User: What chemical problem does this site pose? The target is late endosomal/lysosomal adaptor and MAPK and MTOR activator 5 from Batrachochytrium dendrobatidis.

Target sequence: MLELQAEEELRSLKESIPAQVGVIALNRKNGSLLLASGEFESNPSESALQIYGLFTDSLRILAKADKAETNGLSDSLPADVLHRIVVSSPTHSIVISGNTHIVTAVKSPL

Starting 79-residue minibinder: MKEIEIPVKVNNDITIYFHVSKLFGKKSEEERKILKRFKKEFKKVKKAIKKSGNKDLFDLSSKILYILLLKLLKQFFSQ

Co-folded model of the target and the binder:
């Protein structure tokens, strides 16, 4: 199931980002590597750690801002609060997104 | 518009763009309370971040992200 979800997410990202040089997919619950292709294949474990950390820490900060008014009654993050993160550098961009099952990232040249 | 883009400059070379949902139905009083609480927690994170460093494009500690995302919260509540 997680591999099928990762394949579906990869297909969607490939259609929306035409000049891809790498794709990675991670387990949403623990950050374990599901799939890596292209430039992510050279150091997939390190890339997975950094991408998962950025995504989950961003969600935690946004969830803390939202939960302050609910007195912490819900620990679940609203699914649509963070749509995606774009990391932009001089030579490439990385688009990170996710759902309740997987986190995916697509690397593209600038 | 349901989605906004919040840019956070990490250094001279790297910018991170957060695409987030605009918060709905919140009173400005409630938003100010949230910001005050977040500032208190942010001071604790600030002390921890002084001990960490960035090594490469993705080598950001979760504690450094608290500083970056405080800018995100201020942008949310300034609208």
């Amino acid at each position: 199931m997680l591999e099928l979800q990762a394949e579906e997410e990869l297909r969607s990202l490939k259609e929306s980002i035409p000049a891809q040089v790498g794709v990675i997919a991670l387990n949403r619950k623990n950050g374990s590597l599901l799939l890596a292709s292209g430039e992510f294949e050279s150091n997939p474990s390190e890339s997975a750690l950094q991408i998962y950390g950025l995504f989950t820490d961003s969600l935690r900060i946004l969830a803390k801002a939202d939960k302050a008014e609910t007195n912490g009654l819900s620990d679940s993050l609203p699914a649509d609060v963070l749509h995606r993160i774009v990391v932009s550098s001089p030579t490439h961009s990385i688009v990170i997104s996710g759902n309740t099952h997987i986190v995916t990232a697509v690397k593209s040249p600038l | 518009m349901k989605e906004i883009e919040i840019p956070v400059k990490v250094n001279n070379d790297i910018t991170i763009y957060f695409h987030v949902s605009k918060l709905f139905g919140k009173k400005s009083e409630e938003e100010r309370k949230i910001l005050k609480r977040f500032k208190k927690e942010f001071k604790k994170v600030k002390k921890a971040i002084k001990k960490s460093g960035n090594k490469d494009l993705f080598d950001l500690s979760s504690k450094i992200l608290y500083i970056l995302l405080l800018k995100l919260l201020k942008q949310f509540f300034s609208q």

Reply: A binder has to satisfy the backbone hydrogen bonds of an exposed strand edge while covering greasy helix residues bordered by charges. This one pairs its second strand with target residues 83 to 88 and lays two helices alongside. All structures and binding effects here are computed, not measured.

User: How does binding shift with binder mutations E30W, L73D and F76M? Glu30 sits near the target's like-charged Glu69; the other two make no steady contact.

Reply: It isn't predicted to shift, although the pose does. Trp30 only grazes target Glu69 and Thr70, so removing the repulsion brings no evident gain.

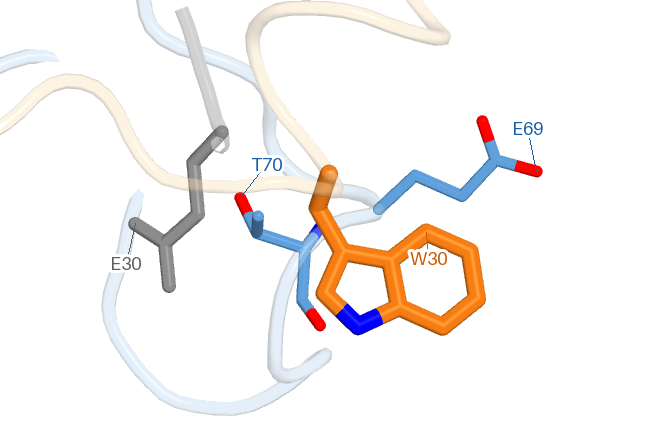
E30W near target Glu69 and Thr70, with the old side chain gray, the new one orange and target residues blue. Each close-up shows one of several predicted models, with close polar atoms joined by dashes; a bond that most other predictions lack is treated as absent in the text.

User: Do I16L, I34N and L65I make a stronger partner? Ile16 rests on target Val87, Ile34 on Ala65 and Glu69, and Leu65 on Leu54 and Asp57.

Reply: No, a predicted equivalent. Leu16 keeps Val87, Asn34 loses contact, and Ile65 meets Asp57 and Ile61. The shifted pose adds packing elsewhere, perhaps compensating.

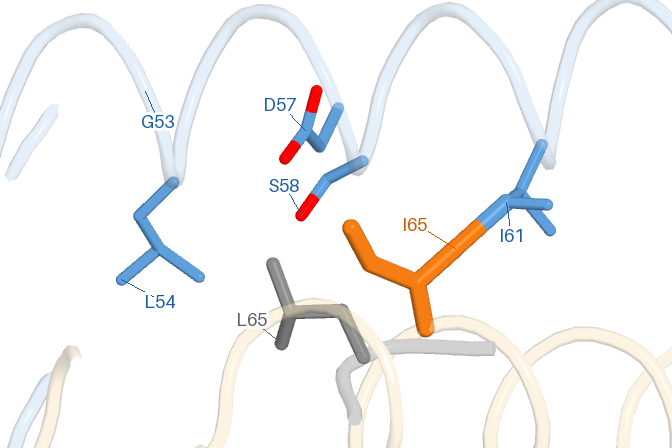
L65I beside target Leu54, Asp57 and Ile61.

User: Should I expect a boost from I16D, L57N and F58L? Besides Ile16 on target Val87, loop residue Phe58 touches target Ile94; Leu57 has no regular partner.

Reply: No, expect a steep decline, with no reliable pose. Burying aspartate against valine is a plausible cost, though the loop mutations may contribute.

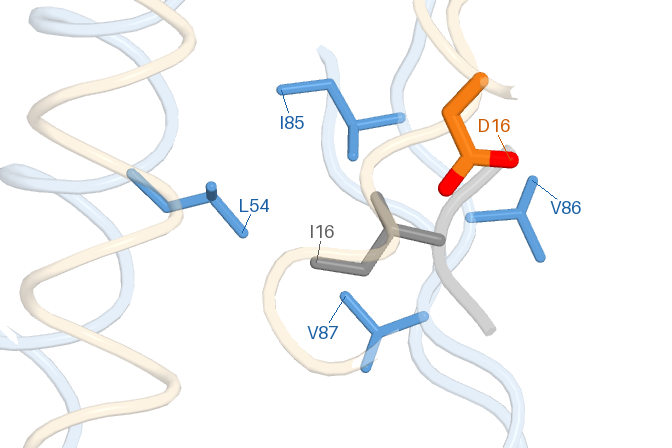
I16D overlaid on the earlier pose, near target Leu54, Ile85 and Val87.

User: What shift follows I16T, H19F and L57P? Ile16 and Leu57 are as before; His19 pairs with the backbone of target His83 and Arg84, and also packs and hydrogen-bonds against Arg84.

Reply: Essentially none is predicted. Thr16, branched like isoleucine, still touches Val87. Phe19 keeps the pairing and trades the extra hydrogen bond for packing on Val86, while binder Tyr17 leaves target Ser88.

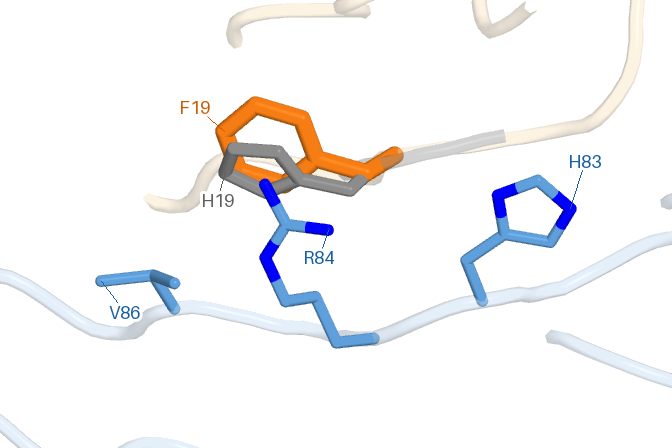
H19F beside target His83, Arg84 and Val86.

User: Is the partner stronger with E3D, F18V and R37D? Glu3 touches target His83 and salt-bridges Arg84, Phe18 lies on Ser58 and Ile85, and Arg37 brushes Ala68.

Reply: No, weaker in the predictions, and its placement is uncertain. The shorter side chains may miss Arg84 and underfill the space beside Ile85, while Asp37 may repel target Glu69.

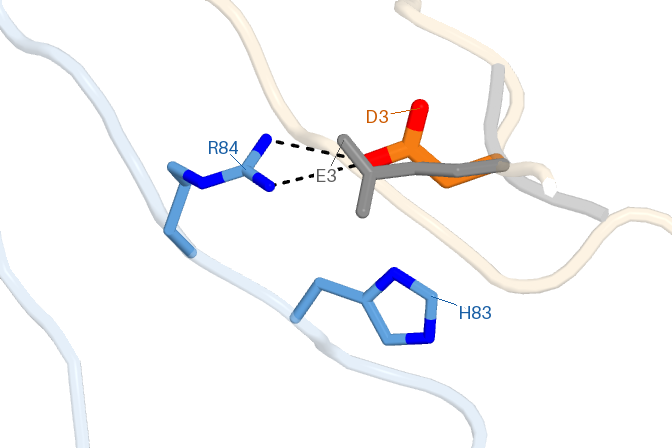
E3D near target His83 and Arg84.

User: Would R37K, L65A and F76L boost binding? Arg37 brushes target Ala68, Leu65 covers Leu54 and Asp57, and Phe76 has no lasting contact.

Reply: No, expect no change. The pose moves and none of the new residues holds a contact, suggesting Leu65's packing is dispensable here.

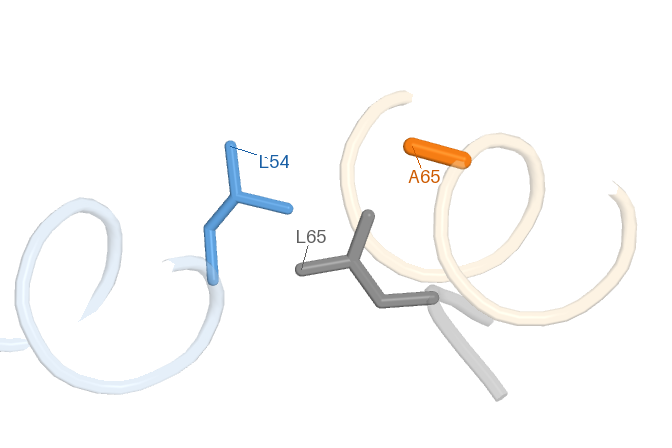
L65A near target Leu54.

User: Which way does binding go with F18S, R37F and L57T? Phe18 covers target Ser58 and Ile85; Arg37 and Leu57 contribute little contact.

Reply: Sharply downward in the model, without a dependable pose. Serine probably leaves a hydrophobic gap where the ring was, though it isn't tested alone.

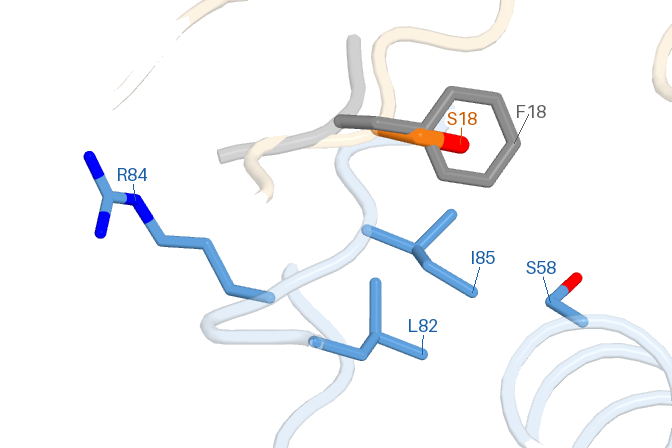
F18S near target Ser58, Leu82 and Ile85.

User: Do H19Y, S61D and K71G give a stronger partner? His19 lies against target Arg84, Ser61 skims Asp57, and Lys71 has no steady contact.

Reply: Yes, a stronger one is predicted, and this candidate becomes the running best. Tyr19 keeps the pairing and packs on Arg84 and Val86; Asp61 and Gly71 hold no contact. In the shifted pose, binder Arg37 salt-bridges target Glu69 and binder Lys26 hydrogen-bonds to Ser74, though binder Ser21 releases Asp80. Phe19 packed similarly without a gain, so the ring alone may not explain it.

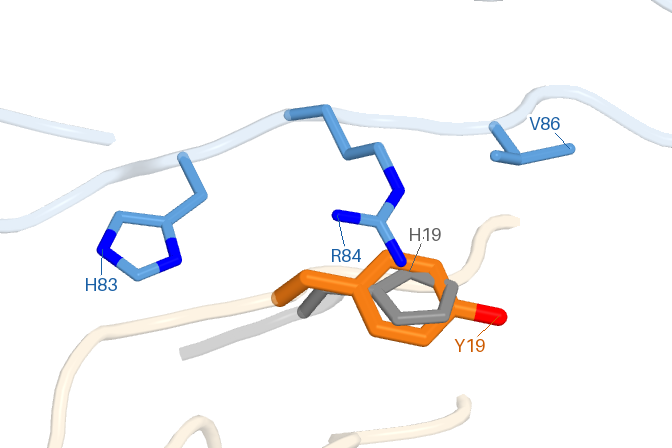
H19Y beside target His83, Arg84 and Val86.

User: Should Y19L, E30Y and Y66L boost binding? Tyr19 spans target Arg84 and Val86, Glu30 now grazes Thr70, and Tyr66 lacks a steady partner.

Reply: No, expect a decline. Leu19 loses Val86, and Leu66 hardly reaches Gln50. Tyr30 hydrogen-bonds to target Asp66, but binder Lys26 loses its salt bridge there, and Arg37 and Phe38 lose some packing. Those losses seemingly outweigh the additions.

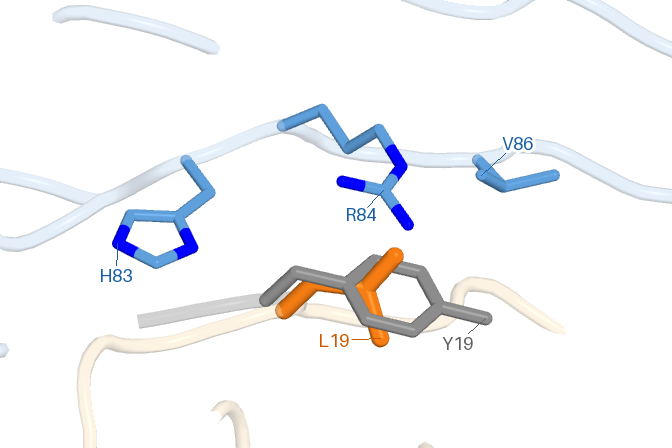
Y19L beside target His83, Arg84 and Val86.

User: How does binding shift with I16F, F18M and Y19K? These strand positions touch target Val87, Ser58 and Ile85, and Arg84 and Val86, respectively.

Reply: Far downward, by prediction, with no trustworthy pose. Phe16 may crowd its site, Met18 lacks the flat ring, and Lys19 may repel Arg84.

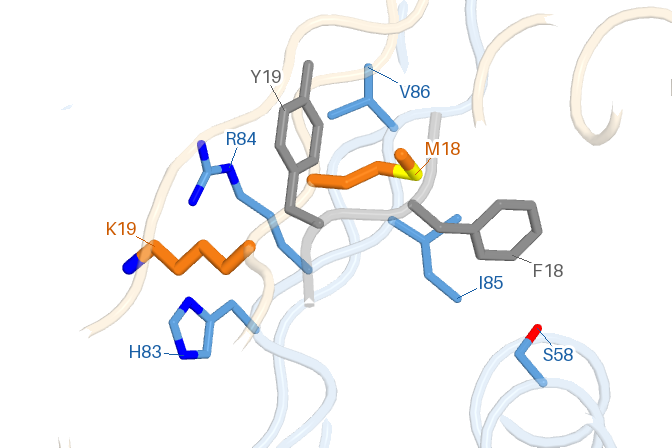
Y19K and F18M overlaid on the earlier pose, near target Ser58, Arg84, Ile85 and Val86.

User: Is E30D, R37V and L69I a stronger combination? Glu30 grazes target Thr70, Arg37 packs on Ala65 and Ala68 and bridges to Glu69, and Leu69 skims Leu54.

Reply: No, a weaker one is predicted. Asp30 makes no contact, Val37 only brushes Ala65, and Ile69 meets Ile61. The pose shifts and binder Phe24 gains packing, but both the Arg37 and Lys26 salt bridges disappear, a likely cost.

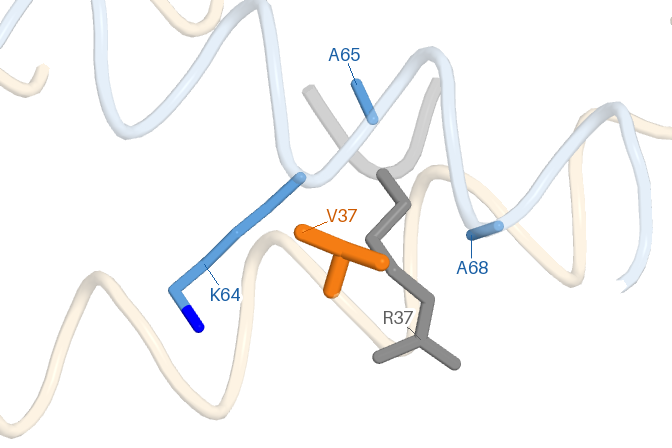
R37V near target Lys64, Ala65 and Ala68.

User: Should I expect a boost from T15R, I16E and I67T? Thr15 pairs with target Ser88's backbone, Ile16 rests on Val87, and Ile67 has no steady contact.

Reply: No, expect a large decline and no credible pose. As with Asp16, an acid in a greasy site is a suspect, though not isolated.

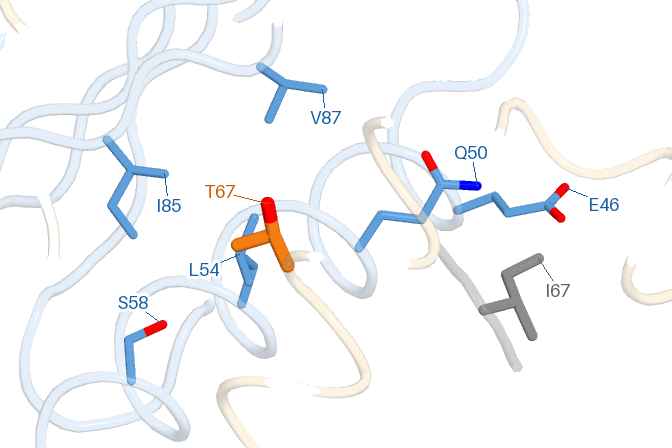
I67T overlaid on the earlier pose, with target Gln50, Leu54 and Val87.

User: Does binding shift with I64T, L68T and Q75W? None of these second-helix residues steadily touches the target.

Reply: It shifts upward in the predictions, making this the running best. Trp75 nestles among target Phe40, Glu46, Ser47, Gln50, Ile51 and Ile94, hydrogen-bonding to Ser47. Thr68 packs on Gly53, Leu54 and Asp57, hydrogen-bonding to the last, while Thr64 grazes Asp57 and Arg60. Binder Ile16 also reaches Leu54. Both new anchors combine burial with a polar bond, which plausibly explains the gain.

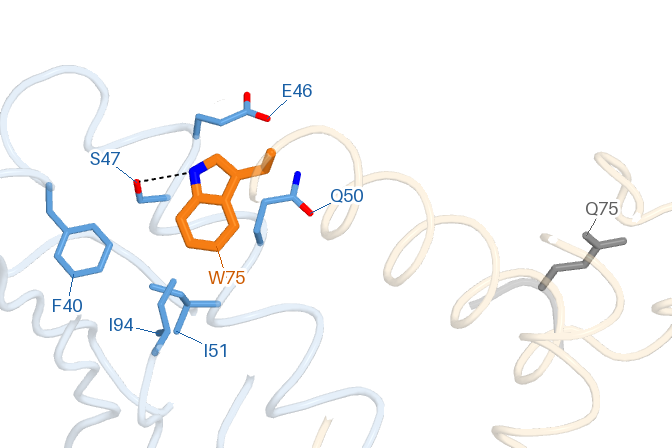
Q75W among target Phe40, Ser47, Gln50, Ile51 and Ile94.

User: Do K33R, R37K and L69F yield a stronger partner? Lys33 touches target Glu69, Arg37 salt-bridges it, and Leu69 skims Leu54.

Reply: No, a far weaker one is predicted. Arg33 and Lys37 both miss Glu69. Phe69 packs on target Leu54, Asp57, Ser58 and Ile61, yet binder Ile16 loses Leu54 and Phe18 loses Leu82, so its bulk may displace the strand.

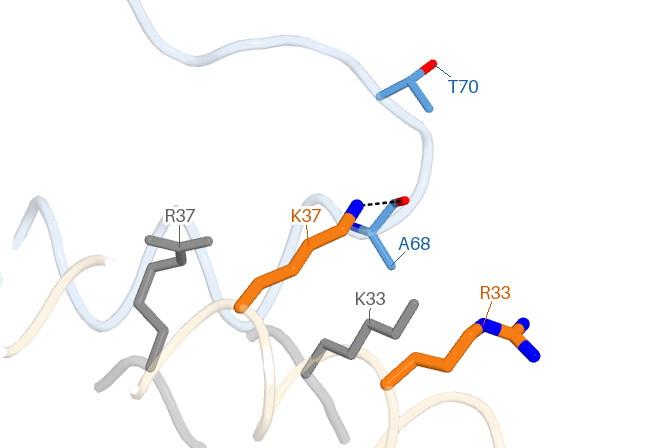
R37K and K33R near target Ala68 and Thr70.

User: Are M1S, S21P and L70T likely to boost binding? Met1 touches target His83, Ser21 touches it too and hydrogen-bonds to Val81's backbone, and Leu70 has no steady partner.

Reply: Yes, a boost is predicted, and this becomes the running best. Pro21 still packs on Val81 and His83 but loses the hydrogen bonds; Ser1 and Thr70 hold no contact. The contacts don't explain the gain, though proline might stiffen the strand's end.

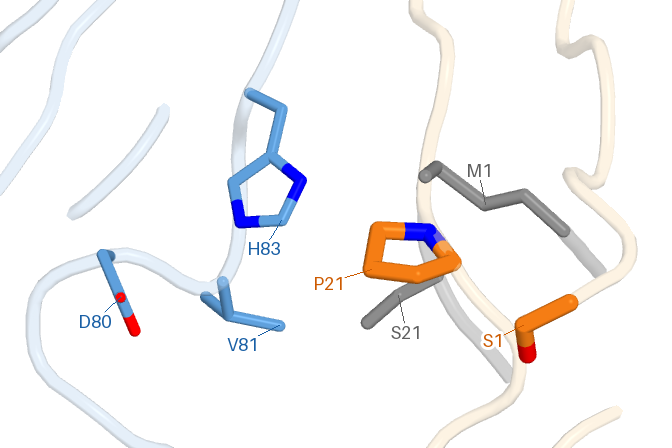
S21P and M1S near target Asp80, Val81 and His83.

User: What shift comes with N12D, E30R and Y66F? Only Glu30 touches the target, lightly, at Thr70.

Reply: A large predicted drop. Asp12 and Phe66 make no contact. Arg30 salt-bridges target Asp66, while binder Lys26 loses both Asp66 and Ser74, suggesting the two cations compete.

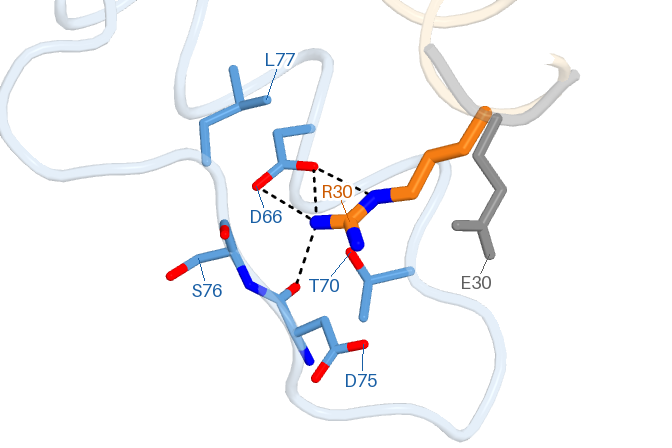
E30R near target Asp66, Thr70 and Asp75.

User: Do F24G, E30R and R37K make a stronger partner? Phe24 has no steady contact, Glu30 grazes target Thr70, and Arg37 packs on Ala65 and Ala68 and bridges to Glu69.

Reply: No, a weaker one is predicted. Gly24 makes no contact, and Lys37 keeps the bridge but loses Ala68. Arg30 again takes Asp66 as Lys26 lets go, supporting the competition idea, and binder Asp59 loses its bridge to target Lys64.

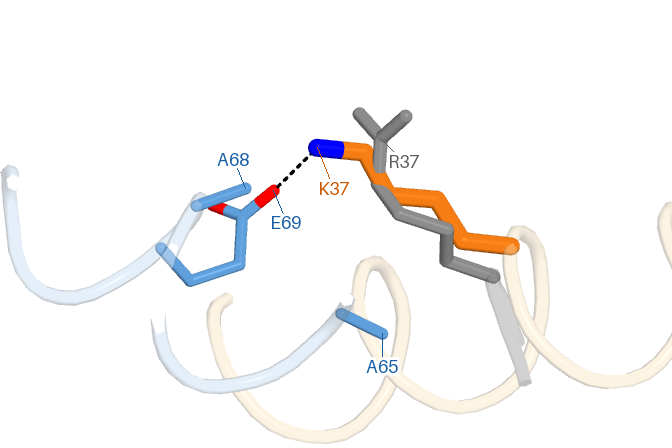
R37K beside target Ala65, Ala68 and Glu69.

User: Which design is best overall?

Reply: The one carrying H19Y, S61D, K71G, I64T, L68T, Q75W, M1S, S21P and L70T. It is predicted to bind far better than the start, with a confidently modelled interface.

Final sequence: SKEIEIPVKVNNDITIYFYVPKLFGKKSEEERKILKRFKKEFKKVKKAIKKSGNKDLFDLDSKTLYITLTGLLKWFFSQ

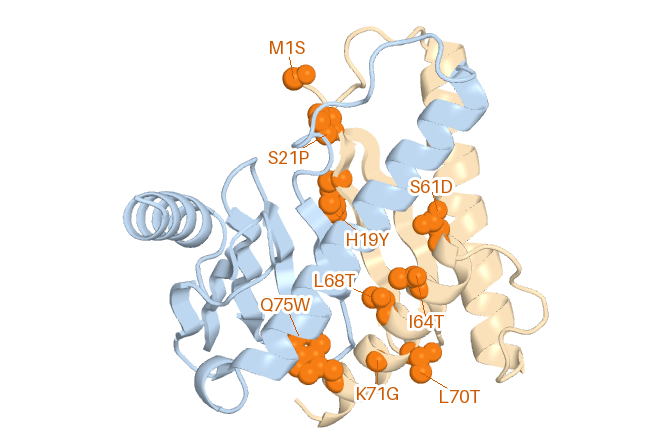
The final complex, with the target pale blue, the binder pale orange and mutated side chains as orange spheres.

User: What does this target want from a binder?

Reply: The predictions favor a strand paired through binder positions 15, 17 and 19, with a medium-sized uncharged side chain at 16 against target Val87, phenylalanine at 18 against Ile85, and an aromatic at 19 over Arg84 and Val86. On the second helix, they favor tryptophan at 75 near target Phe40 and Ile51, and threonine at 68 beside Asp57.

Around the rim, they favor complementary charges: binder Glu3 with target Arg84, Lys26 with Asp66, Arg37 with Glu69, and Asp59 and Asp61 with Lys64 and Arg60.

They disfavor acids at 16, replacing Phe18, a bulky ring at 69, and tyrosine or arginine at 30 competing with Lys26. Because the mutations come in threes, each preference remains an inference.